# Editing a nanobody against a helix-turn-helix domain protein

The surface this nanobody covered was mostly a helical stretch near the C-terminus of a helix-turn-helix domain protein from Pseudomonadota, where charged side chains mingle with leucines, plus a small patch near the N-terminus.

Target sequence: MSINIYFGRVVKQLRDTNRLSQEALAERADLNRTYLGEVERGVAIPSLATISKIATALNLPTSDLIARSERLLHDEKSRSELARVD

Starting nanobody: EVQLVESGGGQVETGGSLRLSCQASGSTFSLYLMAWFRQRPGKEREFVATIGSVIGTTTYGSSVKGRFTISRDNAKSTVYLQMNSLKPEDTAVYYCYAKYFSTKSWGQGTQVTVSS

The two are predicted to dock like this:
């Protein structure tokens, strides 16, 4: 339900696409690896500054990372609604 | 708003295959969740398949799972429905559907007829 869950999924997907381990991405973003893991699982609520550090480490504008997270939330809501009739 | 045009419909024998295409107009295709619906004679429009815009997660109606495959090509602004092992009960008008937040668009439909 929380945008944090979808943010974490987008970060993990982009990290996998770039073939980065959590440790590698955490090092690039100047974050603790355990904390990055909590962000990816939607357990931690990242500050705007943290989101910006992750986006920079992934070579994306911060706005793009947030927009992808919003779209994923809407995709999943829509997919659930469309498939409910089955 | 995106405009959608389906193609690839036609007549095919039971057990055959068809590939439907849905061409989108507008610059923002990659942002849209895409789906296929169908309307069988005398029945309400029913869900067939959907594919997400971000991760590309697919979901299928139970009657088509394992036989139909939805895919998309953002570079060509096109979504596809590969239909294999077709049955007479797959005879319907197939509609392309796009959704972006509260914005929804439907295509005009393409007829698929599966003969015995």
């Amino acid at each position: 339900m929380s945008i944090n869950i979808y943010f974490g999924r987008v970060v993990k997907q982009l990290r996998d696409t770039n073939r980065l381990s959590q440790e590698a991405l955490a090092e690039r973003a100047d974050l603790n690896r355990t904390y990055l893991g909590e962000v990816e699982r939607g357990v931690a609520i990242p500050s705007l500054a943290t989101i910006s550090k992750i986006a920079t480490a992934l070579n994306l504008p911060t706005s793009d990372l947030i927009a992808r997270s919003e779209r994923l939330l809407h995709d999943e809501k829509s997919r659930s609604e469309l498939a409910r009739v089955d | 708003e995106v405009q959608l045009v389906e193609s690839g419909g036609g007549q095919v024998e039971t057990g055959g295959s068809l590939r439907l295409s849905c061409q989108a107009s507008g610059s923002t295709f990659s942002l849209y969740l895409m789906a296929w619906f169908r309307q069988r004679p005398g029945k309400e429009r029913e869900f067939v398949a959907t594919i997400g815009s971000v991760i590309g997660t697919t979901t299928y109606g139970s009657s088509v799972k394992g036989r139909f495959t939805i895919s998309r090509d953002n570079a060509k602004s096109t979504v596809y429905l590969q239909m294999n092992s077709l049955k007479p009960e797959d005879t319907a008008v197939y509609y392309c559907y796009a959704k972006y937040f509260s914005t929804k668009s439907w295509g005009q439909g393409t007829q698929v007829t599966v003969s015995s």

All structures and effects on binding described here were computed, not measured in a laboratory. Numbering runs sequentially along each chain rather than following an antibody scheme.

At the start, CDR2 lay along the target's Arg71, Leu72, Asp75 and Arg79 and reached Gln13. CDR1 met Arg71, Asp75 and Arg79, CDR3 touched side chains from Glu70 to Leu82, and framework residues Phe37 and Phe47 also covered Leu82.

## Round 1: Ala35→Trp/Thr57→Lys/Phe101→Tyr

These edits were predicted to reduce affinity sharply, leaving no reliable pose. Ala35 had grazed the target's Leu82, Thr57 had rested against Arg79, and Phe101 against Glu70 and His74. Tryptophan may have been too bulky, or lysine repelled by the arginine, but the effects could not be separated.

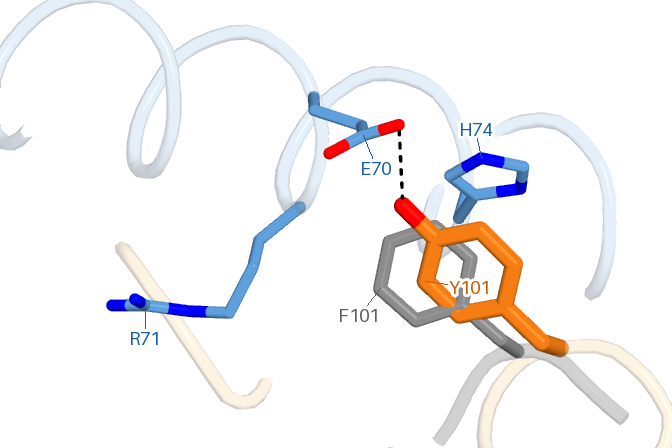
Phe101→Tyr beside Glu70, Arg71 and His74, with the old side chain gray, the new one orange and target residues blue. Dashes in these pictures mark polar contacts in a single prediction; the text goes by what most predictions agree on, which may be fewer bonds.

## Round 2: Ser30→Thr/Val54→Asp

With this pair, the modelled complex seemed far more loosely bound, and its arrangement was uncertain. Ser30 had only brushed the target's Arg71. Val54 had leaned on Arg71 and Leu72 while its backbone hydrogen-bonded to Asp75, so aspartate plausibly put negative charge into a greasy spot beside another acid.

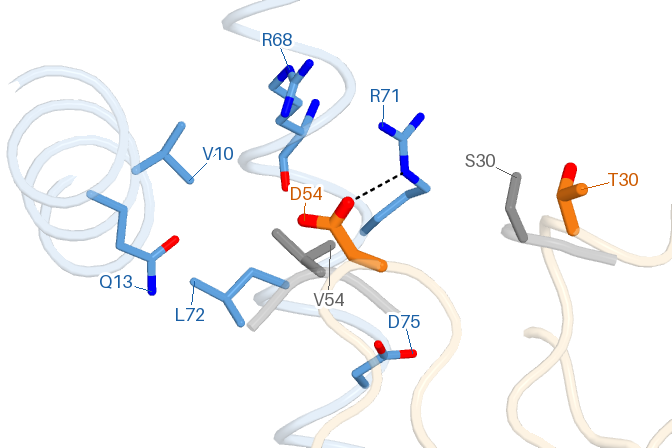
Val54→Asp and Ser30→Thr near the target's Arg71, Leu72 and Asp75.

## Round 3: Ile55→Leu/Tyr100→His

This mutant was expected to bind more avidly than the starting nanobody, and it became the best design so far. Leu55 in CDR2 still met the target's Gln13 and Leu72, and His100 in CDR3 still met Arg71. The unchanged partners did not explain the gain, and neither edit could be credited alone.

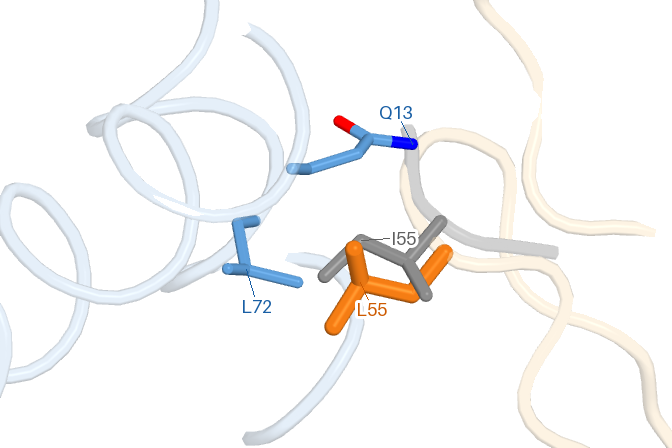
Ile55→Leu beside the target's Gln13 and Leu72.

## Round 4: Thr50→Asn/Thr57→Pro/Thr58→Lys

The prediction here was a large loss of affinity, with no dependable placement. All three CDR2 threonines had touched the target's Arg79, Thr58 only lightly. Proline may have distorted the backbone, while asparagine added polarity and lysine brought positive charge near the arginine.

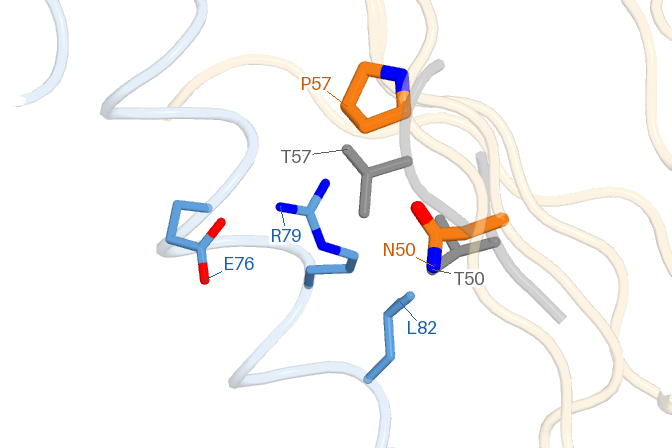
Thr50→Asn and Thr57→Pro near the target's Glu76, Arg79 and Leu82.

## Round 5: Leu55→Val/Thr59→Ile

After these edits, the complex looked much looser in the model, which settled on no clear pose. Valine has less reach than leucine toward the target's Gln13 and Leu72, and isoleucine lacks the hydroxyl with which Thr59 could hydrogen-bond to Arg79. Either might have mattered.

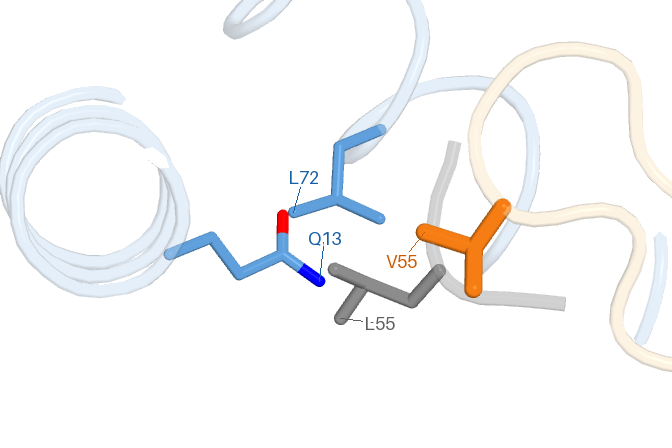
Leu55→Val beside the target's Gln13 and Leu72.

## Round 6: Thr50→Ser/Ser53→Thr/Thr59→Ser

This variant was predicted to bind far less avidly than the best design so far, and could not be placed reliably. Every hydroxyl survived, so shape was the likely issue. An added methyl could have crowded Ser53's hydrogen bonds to the target's Arg71 and Asp75, while the other edits removed methyls beside Arg79.

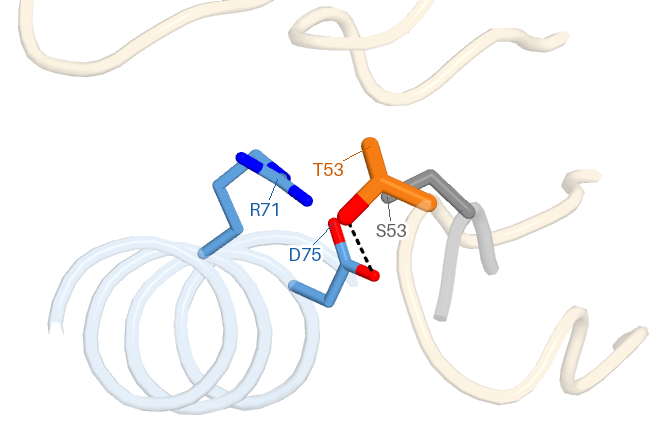
Ser53→Thr beside the target's Arg71 and Asp75.

## Round 7: Ser53→Arg/Leu55→Tyr/Tyr97→Phe

The computed effect was strongly affinity-reducing, with no trustworthy structure. Arginine might pair with the target's Asp75, but it is much longer than serine and would neighbor Arg71. Tyrosine added bulk by Gln13 and Leu72, and Tyr97, next to Leu82, lost its hydroxyl. No single cause was isolated.

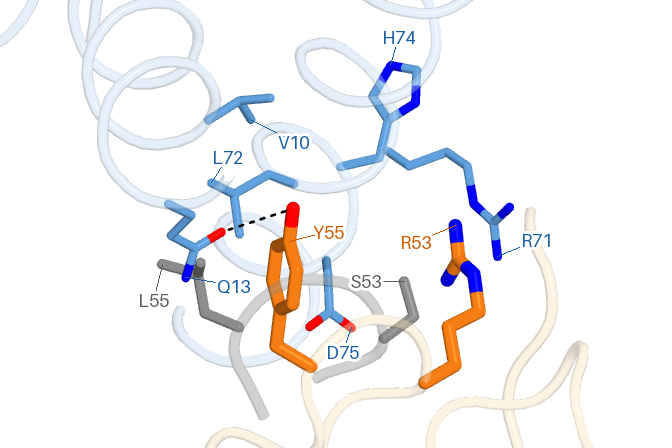
Leu55→Tyr and Ser53→Arg near the target's Gln13, Arg71, Leu72 and Asp75.

## Round 8: Phe101→Ala

With this edit, the predicted complex seemed about as tightly bound as before, and it was not carried forward. Alanine gave up the ring's contacts with the target's Glu70, Arg71 and His74. The binder's Lys99 also lost its packing against Ser78 and its salt bridge to Glu81, while Leu33 picked up Ser78. The ring apparently contributed little overall.

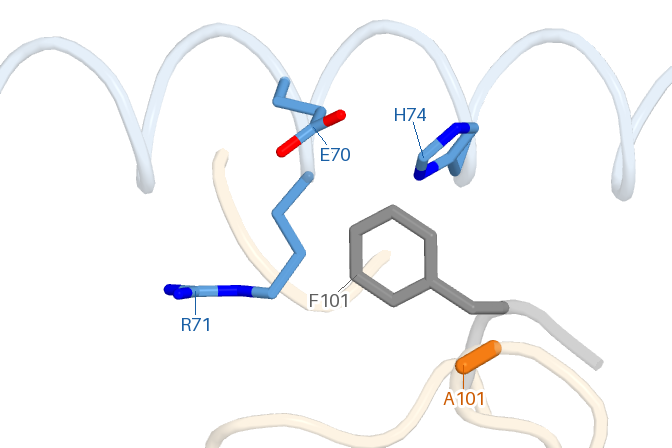
Phe101→Ala beside the target's Glu70, Arg71 and His74.

## Round 9: Leu33→Val

This mutant was expected to bind far less avidly than the best design so far. Leucine in CDR1 had spanned the target's Asp75 and Arg79, whereas valine reached only Asp75. The Lys99 salt bridge to Glu81 also vanished, but round 8 had tolerated that, so the shorter, differently branched side chain was the likelier cause.

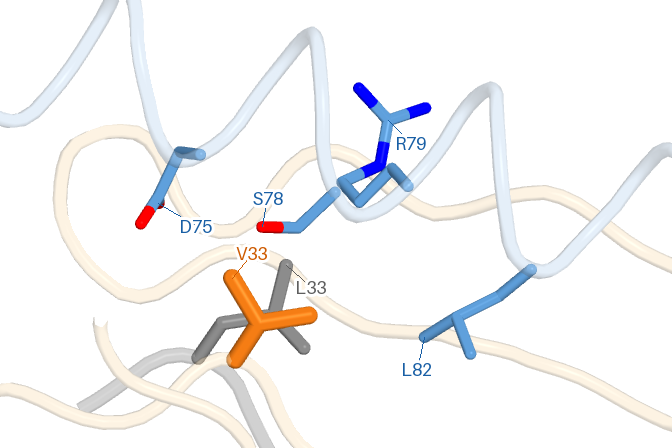
Leu33→Val near the target's Asp75, Ser78, Arg79 and Leu82.

## Round 10: Gly52→Asp

This edit was predicted to reduce affinity. Glycine had scarcely met the target's Asp75. Aspartate formed a salt bridge with Arg79 but pressed its charge against Asp75, and the binder's Val54 lost its backbone hydrogen bond there. Those costs seemed to outweigh the new ion pair.

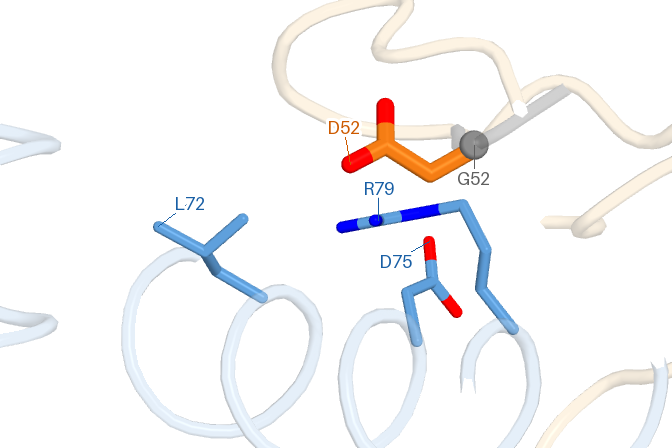
Gly52→Asp near the target's Leu72, Asp75 and Arg79.

## Round 11: Ser30→Glu/Leu33→His/Ser53→Lys

With these edits, the modelled complex seemed much more loosely bound and had no well-defined pose. Glutamate near the target's Arg71 and lysine near Asp75 offered complementary charges, but lysine displaced a compact hydrogen-bonding serine, and histidine replaced the leucine lying across Asp75 and Arg79. Lost fit may have outweighed any attraction.

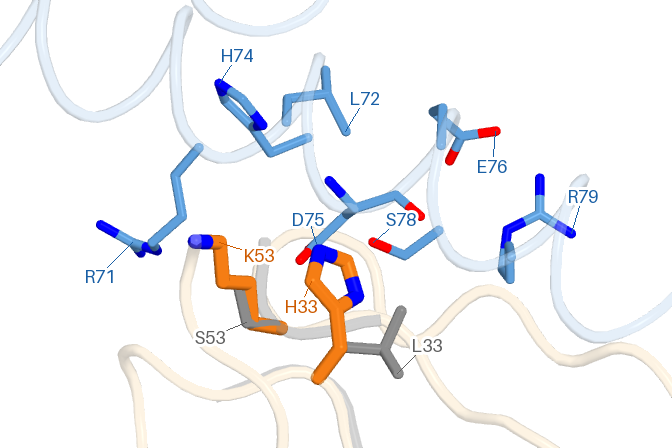
Leu33→His and Ser53→Lys, laid onto the earlier design's pose, near the target's Arg71, Asp75 and Arg79.

## Round 12: Ala35→Val/Thr50→Val/Thr57→Ala

The triple mutant was expected to bind more avidly than the best design so far, and replaced it. Val35 made fuller contact with the target's Leu82, Val50 reached Leu82 while keeping Arg79, and Ala57 stayed against Arg79. New hydrogen bonds joined the binder's Thr58 backbone to Arg79 and Ser62 to Asp86.

Meanwhile, the binder's Leu33, Phe47 and Tyr97 let go of Arg79, Ala83 and Leu82, respectively. A snugger nonpolar cup around Leu82 could explain the gain, though the edits were only tested together.

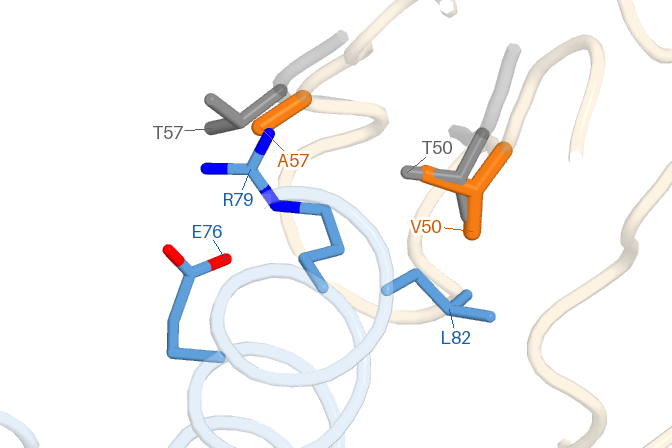
Thr50→Val and Thr57→Ala near the target's Glu76, Arg79 and Leu82.

## Round 13: Ser53→Asp

The predicted effect was a steep fall in affinity, without a credible pose. Serine had hydrogen-bonded to the target's Arg71 and Asp75, and aspartate would probably repel the latter. Since threonine, arginine and lysine had also appeared in much poorer variants, serine's small size may have mattered as well as its neutrality.

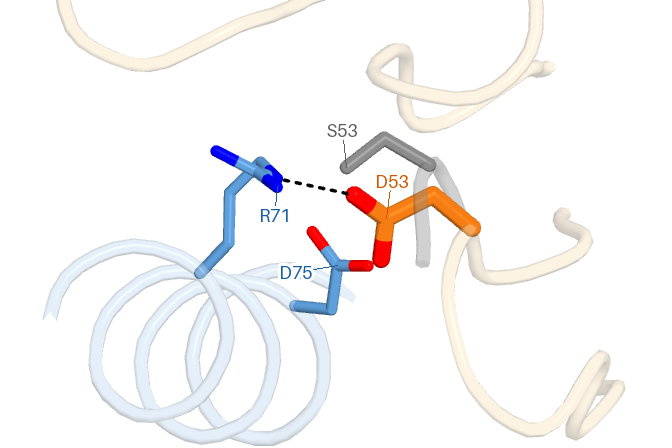
Ser53→Asp beside the target's Arg71 and Asp75.

## Round 14: Val35→Leu

With leucine here, the computed complex seemed far more loosely bound. Leu35 still touched the target's Leu82, and the three contacts lost in round 12 returned. However, the binder's Phe47 and Val50 lost Leu82, and Val54 lost a backbone hydrogen bond to Gln13. The larger side chain probably overfilled the cup, as tryptophan may have in round 1.

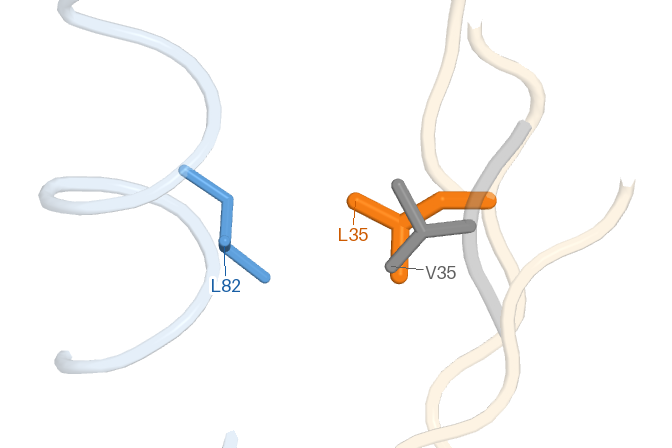
Val35→Leu beside the target's Leu82.

## Round 15: Phe101→Ala

This time the mutant was predicted to bind more avidly than the best design so far, and the edit was kept. Alanine again abandoned the target's Glu70, Arg71 and His74, so contacts did not explain the gain. The same edit had been neutral before round 12's changes, suggesting that its value depended on the surrounding residues.

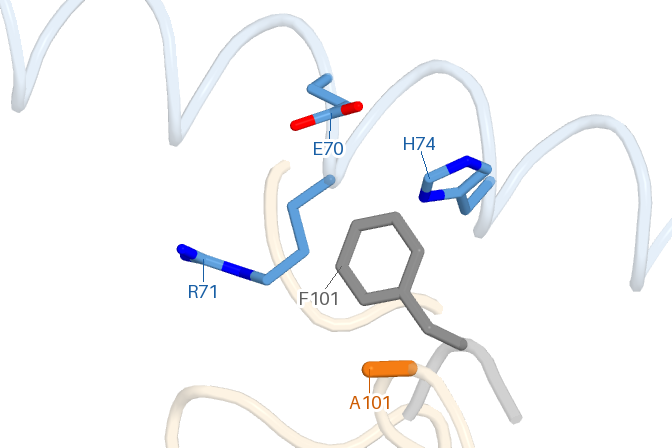
Phe101→Ala beside the target's Glu70, Arg71 and His74.

## Round 16: Ser53→Glu/Leu55→Lys

The pair was predicted to weaken binding greatly, and its pose was unresolved. Glutamate brought a longer, acidic side chain to the hydrogen-bonding site by the target's Asp75, and lysine put charge where leucine had met Gln13 and Leu72. Either could have spoiled the fit.

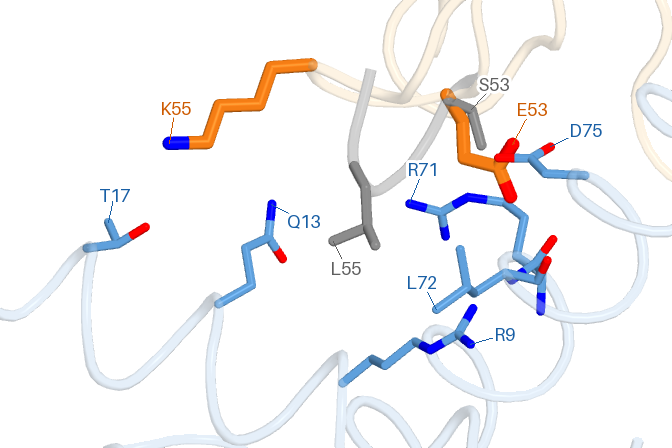
Ser53→Glu and Leu55→Lys, laid onto the earlier design's pose, near the target's Gln13, Arg71, Leu72 and Asp75.

## The final design

The best design overall came from round 15 and carried Ala35→Val/Thr50→Val/Ile55→Leu/Thr57→Ala/Tyr100→His/Phe101→Ala. It was predicted to bind far better than the start, with a confidently modelled interface.

Final nanobody: EVQLVESGGGQVETGGSLRLSCQASGSTFSLYLMVWFRQRPGKEREFVAVIGSVLGATTYGSSVKGRFTISRDNAKSTVYLQMNSLKPEDTAVYYCYAKHASTKSWGQGTQVTVSS

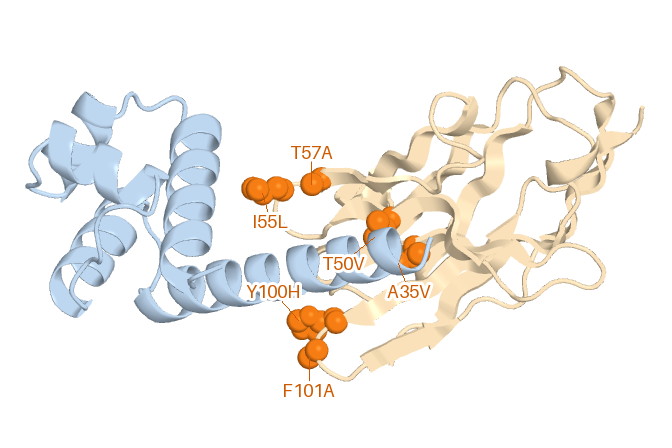
The final complex, with the target pale blue, the binder pale orange and side chains that differ from the start as orange spheres.

## What this target wants from a binder

The predictions favored a compact, uncharged CDR2. The binder's Ser53 hydrogen-bonded to the target's Arg71 and Asp75, with Gly52 leaving room beside it, while nonpolar Val54 and Leu55 covered Leu72. Target Arg79 was held by small Val50 and Ala57 and by hydrogen bonds from Thr59 and the backbone of residues 57 and 58.

Around the target's Leu82, they favored closely fitted hydrophobic side chains: Val35, Phe37, Phe47 and Val50. Binder Leu31 and Leu33 lay against Arg71 and Asp75, and Lys99 and Ser62 added hydrogen bonds to Ser78 and Asp86. Position 101 needed no aromatic ring.

The clearest things to avoid, by these predictions, were acids at binder positions 52 and 53, shortening Leu33 and enlarging Val35. Despite the target's many charges, every variant that added a charged CDR2 residue fared worse, though most carried other edits too.